# Fitting a minibinder to a DUF5655 domain

This site poses a problem of mixed chemistry: its strands expose hydrophobic side chains beside acidic and basic ones, and charged loops lie around them. The target is a DUF5655 domain-containing protein from Pleurocapsales, and an 81-residue minibinder meets it with two helices. All structures and binding effects here are computed, not measured.

Target sequence: MTALDKQKVQAIERNFSNVVDFLDRKLHKTNIHLKEVPCYFYQGNESKLEITVFSNPRIATIDVRMINVRNDAREPYFECSYDLADLSMTVWEKAIDDLISKTNEREKDSL

Starting binder: SKKEMIKELARSSLKSIRRRAKKVEKELKRKGRLSEKSLGELDRQMILLEALAEALPDEPELQKAIREVSRRLEELARRGQ

Predicted starting complex, target first:
Amino acid sequence: MTALDKQKVQAIERNFSNVVDFLDRKLHKTNIHLKEVPCYFYQGNESKLEITVFSNPRIATIDVRMINVRNDAREPYFECSYDLADLSMTVWEKAIDDLISKTNEREKDSL
Amino acid sequence: SKKEMIKELARSSLKSIRRRAKKVEKELKRKGRLSEKSLGELDRQMILLEALAEALPDEPELQKAIREVSRRLEELARRGQ
């Protein structure tokens, strides 16, 4: 294992731990810790935020989706995959906070 | 309960994955191969389904559905190379 590969693995492990800690605090009522795949969701009346964390070194991503809970044939309102090896925790935490707020806004603004 | 939350996640995941599989299959038919983004997505979905199956050992109907969808994803990934 090269020095670069070791550095990348260490970044993934550090960011995985930080992501799980953040999401456990933020979404504690809906966290589901499957073996090696922590999962989280936050549900409003019309939309649902789903977050899946993959820590496998070859597939080290956070998959985030906001979907329509009443019509699952529609495209997600938001969908993004974040690379754990290159993650900025401050930027990412802000993005997740904004998505949670957007989920609440849809619930409040639903007509 | 935690078990009911995992069952709900499994049902939601299967629904979402089936929808995405239809789109991935259309991409494959139109282009003859799948993008690296699509192949990566299939791989992550199969990992999630395996984890769900491990978490729900006493749920035969969900186990069957997970196996059926997983096999479909494997076939799409093979064809999409």
């Amino acid at each position: 294992m090269t020095a670069l590969d070791k550095q990348k693995v260490q970044a993934i492990e550090r960011n995985f731990s930080n992501v799980v800690d953040f999401l456990d605090r933020k979404l504690h009522k809906t966290n589901i810790h499957l073996k090696e795949v922590p999962c989280y969701f936050y549900q409003g009346n019309e939309s649902k935020l789903e977050i899946t964390v993959f820590s496998n070194p070859r597939i080290a991503t956070i998959d985030v989706r906001m979907i329509n809970v009443r019509n699952d044939a529609r495209e997600p309102y938001f969908e993004c995959s974040y690379d754990l090896a290159d993650l900025s925790m401050t930027v990412w935490e802000k993005a997740i906070d904004d998505l949670i707020s957007k989920t609440n806004e849809r619930e409040k603004d639903s007509l | 309960s935690k078990k009911e939350m995992i069952k709900e996640l499994a049902r939601s995941s299967l629904k979402s994955i089936r929808r995405r599989a239809k789109k991935v299959e259309k991409e494959l038919k139109r282009k003859g191969r799948l993008s690296e983004k699509s192949l990566g997505e299939l791989d992550r979905q199969m990992i999630l389904l395996e984890a769900l199956a491990e978490a729900l050992p006493d749920e035969p109907e969900l186990q069957k559905a997970i196996r059926e969808v997983s096999r479909r994803l494997e076939e799409l990934a093979r064809r999409g190379q």

Each mutant is built on the best design so far and compared with it. Edited residues belong to the binder, and the residues they contact belong to the target.

## 1. S16F and I47K

Ser16, on the binder's first helix, hydrogen-bonds to target Arg65; Ile47, on the second, rests against Phe54. The mutant is predicted to diminish binding and is dropped. Phe16 lies against Arg65, Pro76 and Glu79, while Lys47 trades Phe54 for Ile59. Either edit could be responsible.

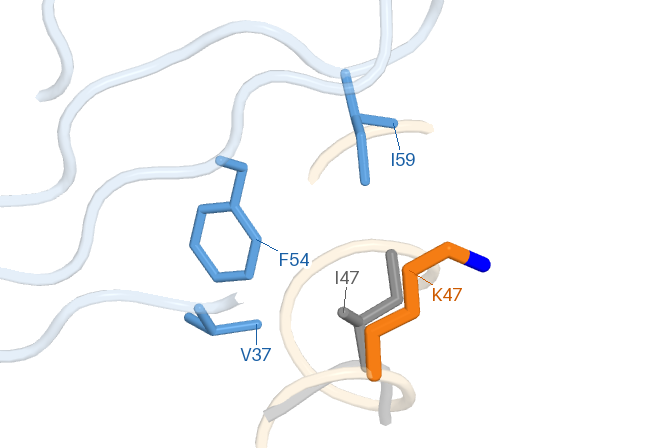
I47K near target Val37, Phe54 and Ile59, with the old side chain gray, the new one orange and target residues blue. Here and below, any dashes link polar atoms that lie close in one sampled model; the text follows the consensus of the predictions, so the two can differ.

## 2. L9F and S16F

Leu9, on the first helix, touches target Ile32 and Cys39, and Ser16 bonds to Arg65. This pair is superior by the score and becomes the best design so far. Phe9 contacts Cys39, Phe41 and Glu50; Phe16 covers Arg65, Pro76 and Glu79. The rings probably bury more surface, though their contributions cannot be separated.

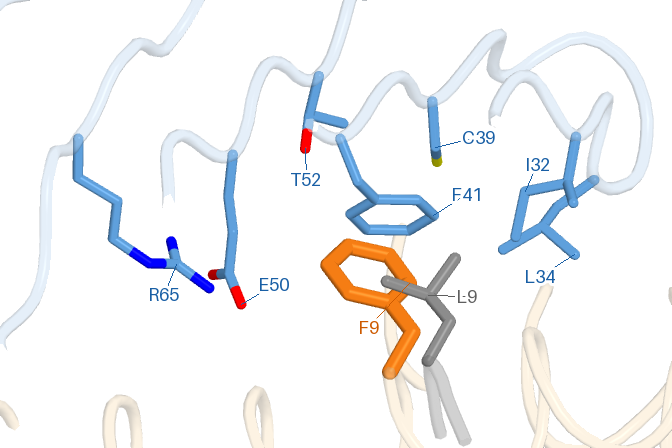
L9F among target Ile32, Cys39, Phe41 and Glu50.

## 3. I47K

Ile47 sits against target Phe54 and Ile59. Lysine here is predicted to diminish binding, so isoleucine stays. Lys47 forms a salt bridge with Glu36 and touches Val37 and Ile59, but leaves Phe54. The ion pair apparently does not repay placing a charge beside this hydrophobic patch.

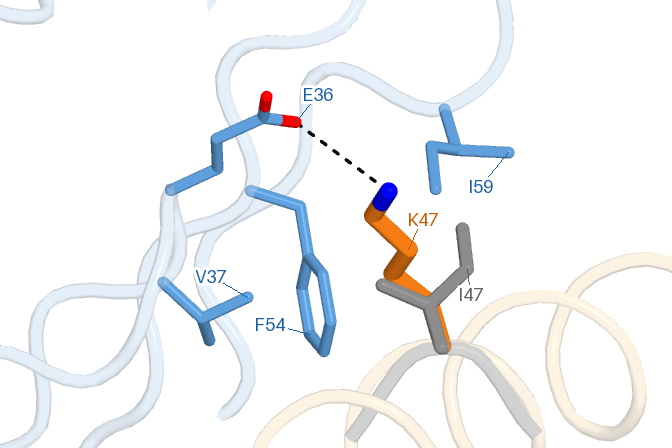
I47K with target Glu36, Val37, Phe54 and Ile59.

## 4. F9Y

Phe9 contacts target Cys39, Phe41 and Glu50. The score is essentially unchanged, and phenylalanine is retained. Tyr9 keeps those contacts and adds a hydrogen bond to Thr52, which may only offset the cost of taking its hydroxyl out of water.

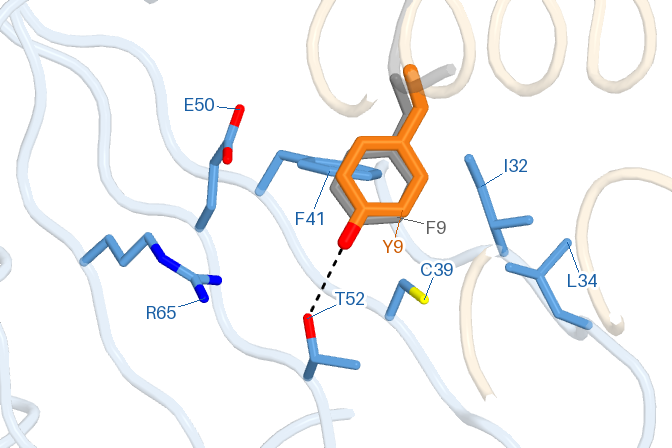
F9Y beside target Cys39, Phe41, Glu50 and Thr52.

## 5. R19K and R44E

Arg19, on the first helix, leans on target Glu75. Arg44, on the second, lies across Phe54 and Ile59, hydrogen-bonds to Thr61 and forms a salt bridge with Asp63. The mutant is inferior by the score and is discarded. Lys19 only grazes Tyr77, and Glu44 brings negative charge near Asp63. Repulsion is plausible, but both edits may contribute.

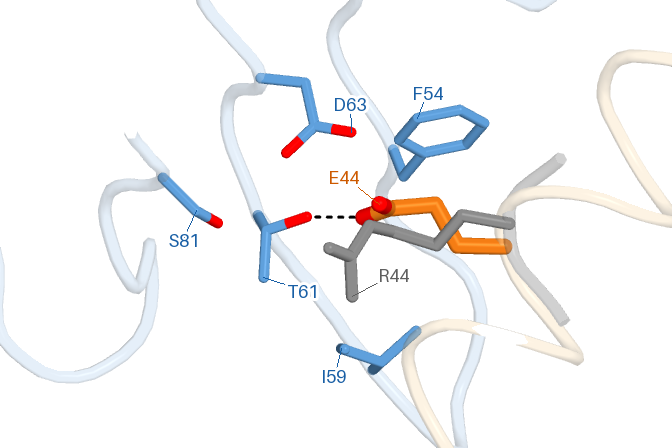
R44E with target Phe54, Ile59, Thr61 and Asp63.

## 6. F16L

Phe16 covers target Arg65, Pro76 and Glu79. Predicted binding holds about level, and Phe16 stays. Leu16 loses Glu79 but keeps the other two, suggesting that an aromatic ring is not essential in this background.

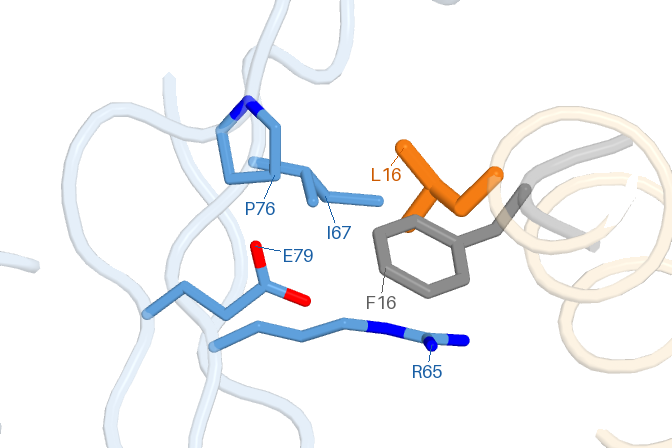
F16L beside target Arg65, Pro76 and Glu79.

## 7. K15E and I47V

Lys15, on the first helix, forms a salt bridge with target Asp72; Ile47 touches Phe54 and Ile59. The score hardly moves, and neither edit is kept. Glu15 merely brushes Arg74, while Val47 preserves both hydrophobic contacts. Unless the effects cancel, the Asp72 bridge matters little.

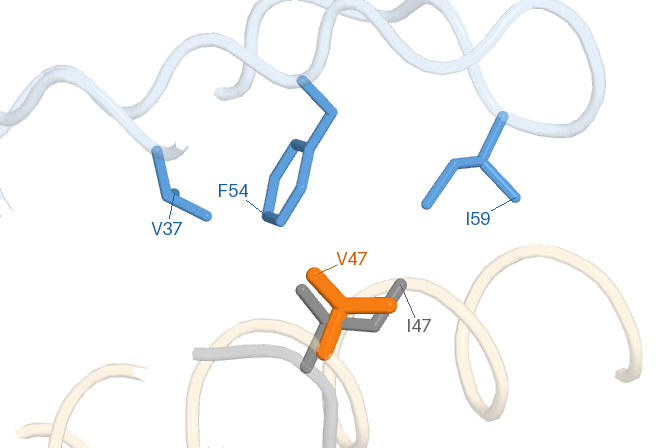
I47V near target Val37, Phe54 and Ile59.

## 8. S13Q and R20Y

On the first helix, Ser13 scarcely reaches target Arg65, and Arg20 has no lasting partner. Together the edits are predicted to diminish binding and are set aside. Gln13 hydrogen-bonds to Glu50, Tyr20 finds no stable contact, and binder Lys15 packs less against Asp72. These changes offer no clear explanation.

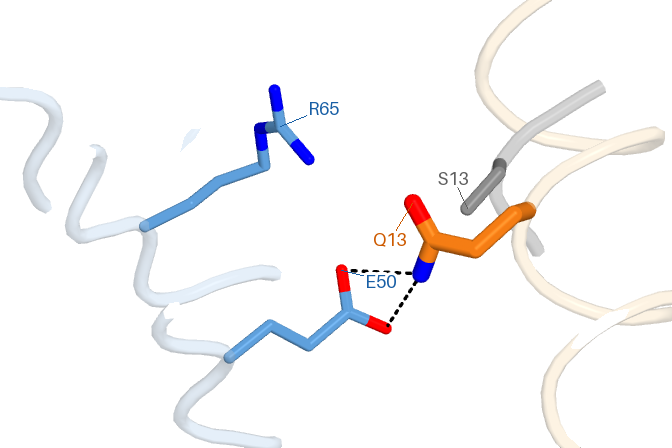
S13Q with target Glu50 and Arg65.

## 9. R44E

Arg44 spans target Phe54, Ile59 and Thr61 and pairs with Asp63. Reversing its charge alone is inferior by the score, so arginine remains. Glu44 still touches Phe54 and Ile59 and bonds to Thr61, but faces Asp63 with a like charge. Exchanging attraction for repulsion is the likely cost.

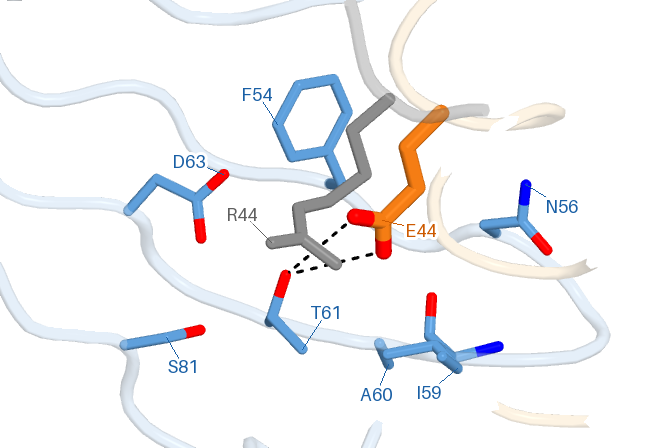
R44E among target Phe54, Ile59, Thr61 and Asp63.

## 10. D43E and L48A

On the second helix, Asp43 skims target Ile59, and Leu48 rests on Phe54. The mutant is predicted to diminish binding and goes no further. Glu43 contacts Ile59 and gains a salt bridge with Arg58; Ala48 still touches Phe54. Lost hydrophobic bulk at 48 may outweigh the bridge, though neither edit is tested alone.

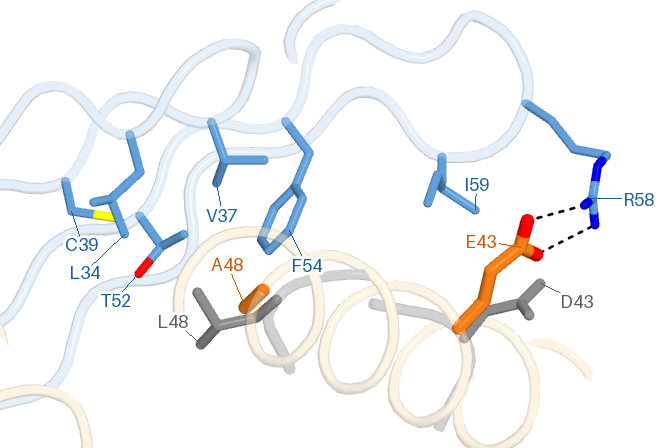
L48A and D43E near target Phe54, Arg58 and Ile59.

## 11. E41P and R44Q

Glu41, on the second helix, sits near the like-charged target Glu79, while Arg44 pairs with Asp63. By the score this mutant is inferior, and it is dropped. Pro41 has no steady contact. Gln44 hydrogen-bonds to Thr61 and the Ile59 backbone but cannot form the salt bridge. That loss could be responsible, as could proline straining the helix.

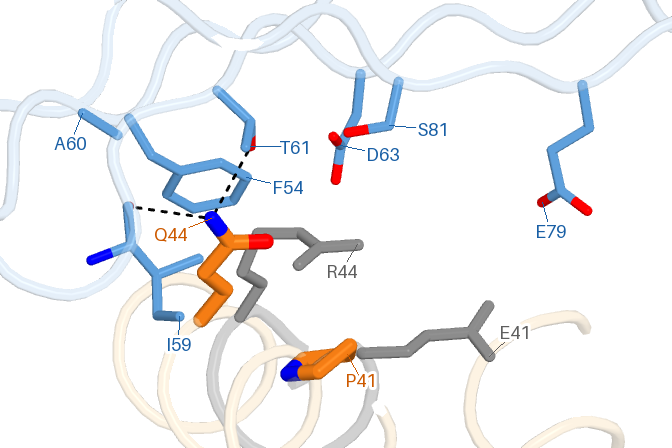
R44Q and E41P with target Ile59, Thr61, Asp63 and Glu79.

## 12. R19I

Arg19 leans on target Glu75. Isoleucine is predicted to boost binding, making this the best design so far. Ile19 lies against Arg74 and Glu75, and binder Phe16 gains Ile67 and Glu75, although Lys15 loses Asp72. A compact hydrophobic side chain may fit better against this loop, whose charged residues also offer nonpolar carbon.

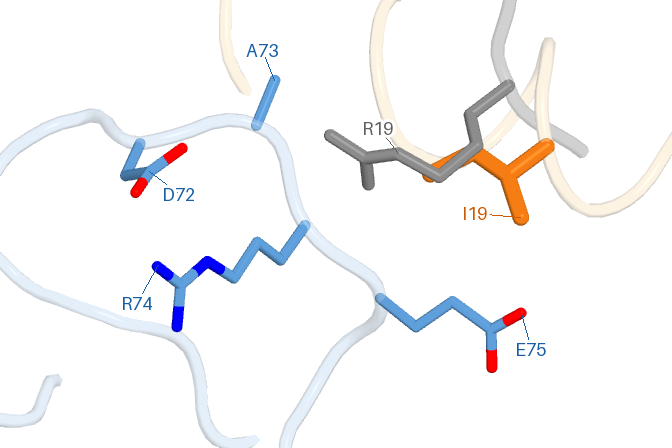
R19I beside target Asp72, Ala73, Arg74 and Glu75.

## 13. S12E

Ser12, on the first helix, hydrogen-bonds to target Glu50. The edit is roughly neutral by the score and is not kept. Glu12 forms a salt bridge with Lys48 and touches Ile67 and Asn71, but sits near Glu50, while binder Phe9 loses some packing. The gains and losses seem to cancel.

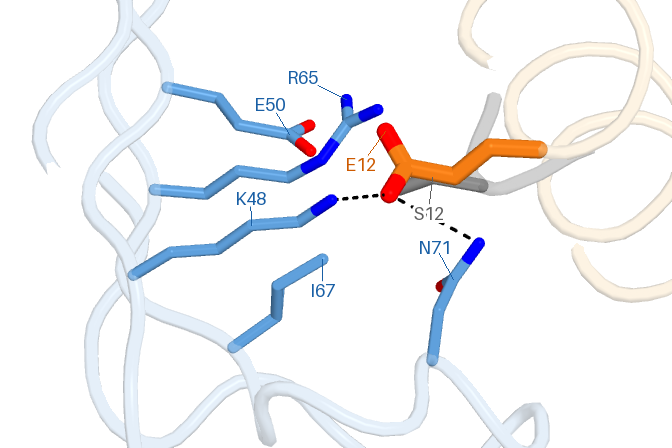
S12E among target Lys48, Glu50, Ile67 and Asn71.

## 14. I6L and F16M

Ile6, on the first helix, touches target Ile32 and Leu34; Phe16 now covers Arg65, Ile67, Glu75 and Pro76. The pair is predicted to diminish binding sharply and is discarded. Leu6 keeps both partners, whereas Met16 retains only Arg65. The smaller footprint at 16 is the likelier cause, though it is not isolated.

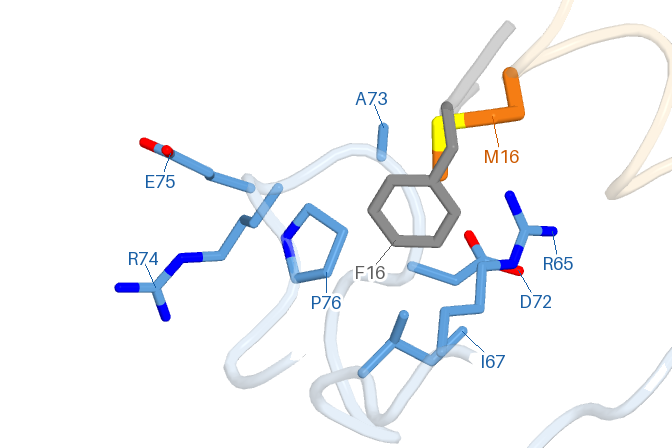
F16M with target Arg65, Ile67, Glu75 and Pro76.

## 15. F9M and F16L

Phe9 contacts target Leu34, Cys39, Phe41 and Glu50, and Phe16 spreads over Arg65, Ile67, Glu75 and Pro76. This mutant is far inferior by the score, so both rings stay. Met9 keeps only Cys39 and Phe41, and Leu16 only Arg65. Since leucine was tolerated in mutant 6, the cause may be Met9, the combined loss, or a greater role for Phe16 alongside Ile19.

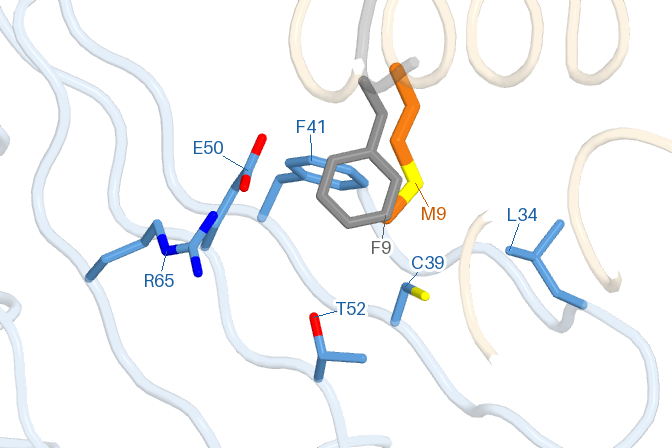
F9M near target Leu34, Cys39, Phe41 and Glu50.

## 16. A51Y

Ala51, on the second helix, touches only target Leu34. Tyrosine is predicted to boost binding and joins the best design so far. Tyr51 extends along Leu34, Lys35, Glu36 and Val37 and hydrogen-bonds to Glu36. Elsewhere, binder Asp43 gains a salt bridge with Arg58, while Ile47 loses Phe54. The ring probably covers surface that alanine leaves open.

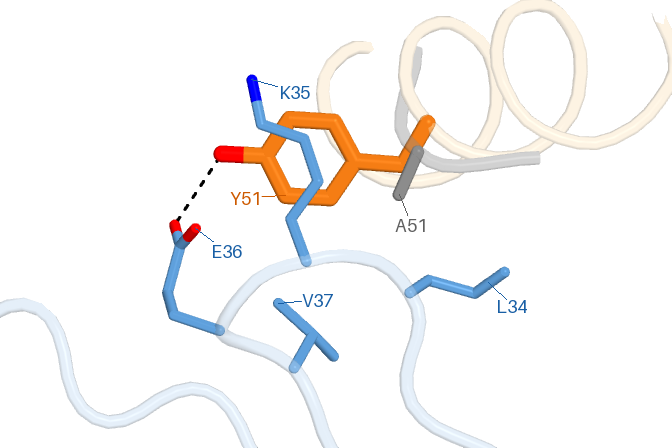
A51Y along target Leu34, Lys35, Glu36 and Val37.

## 17. S12E and R44D

Ser12 bonds to target Glu50, and Arg44 lies over Phe54, Ile59 and Thr61 while pairing with Asp63. The mutant is greatly inferior by the score and is dropped. No reliable binding arrangement emerges, so its contacts cannot be read. S12E alone was neutral earlier, which casts suspicion on a short acid facing Asp63.

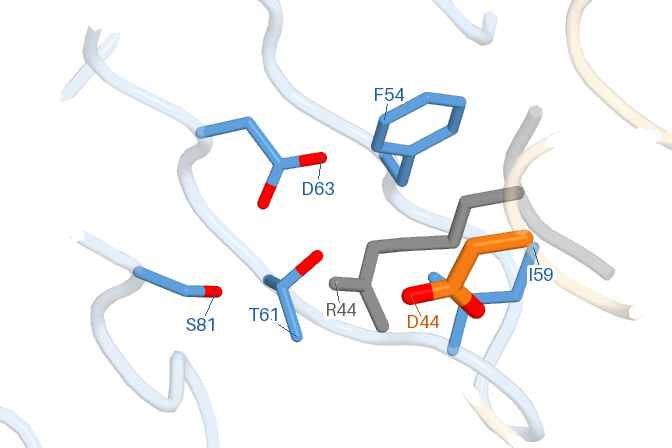
R44D with target Phe54, Ile59, Thr61 and Asp63.

## The resulting design

Mutant 16 is the overall best, carrying L9F, S16F, R19I and A51Y. It is far superior to the start by the score, and its interface is predicted with confidence.

Final binder: SKKEMIKEFARSSLKFIRIRAKKVEKELKRKGRLSEKSLGELDRQMILLEYLAEALPDEPELQKAIREVSRRLEELARRGQ

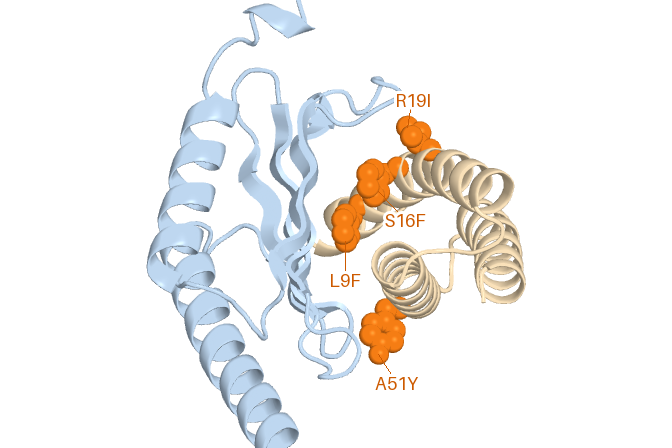
The final complex, with the target pale blue, the binder pale orange and side chains that differ from the start as orange spheres.

## What this target wants

On the binder's first helix, the predictions favor an aromatic ring at 9, against target Cys39 and Phe41, and phenylalanine at 16, over Arg65 and Pro76. Leucine at 16 is tolerated in one background only. Isoleucine at 19 suits the loop around Arg74.

On the second helix, they favor arginine at 44, lying across target Phe54 and Ile59 to reach Asp63, and tyrosine at 51, along Leu34 to Val37. Branched hydrophobic side chains appear to suit 47 and probably 48.

The predictions argue against an acid at 44, lysine at 47, and replacing both rings at 9 and 16. New salt bridges or hydrogen bonds alone do not reliably help; the favored edits add nonpolar coverage while keeping Arg44 paired with Asp63.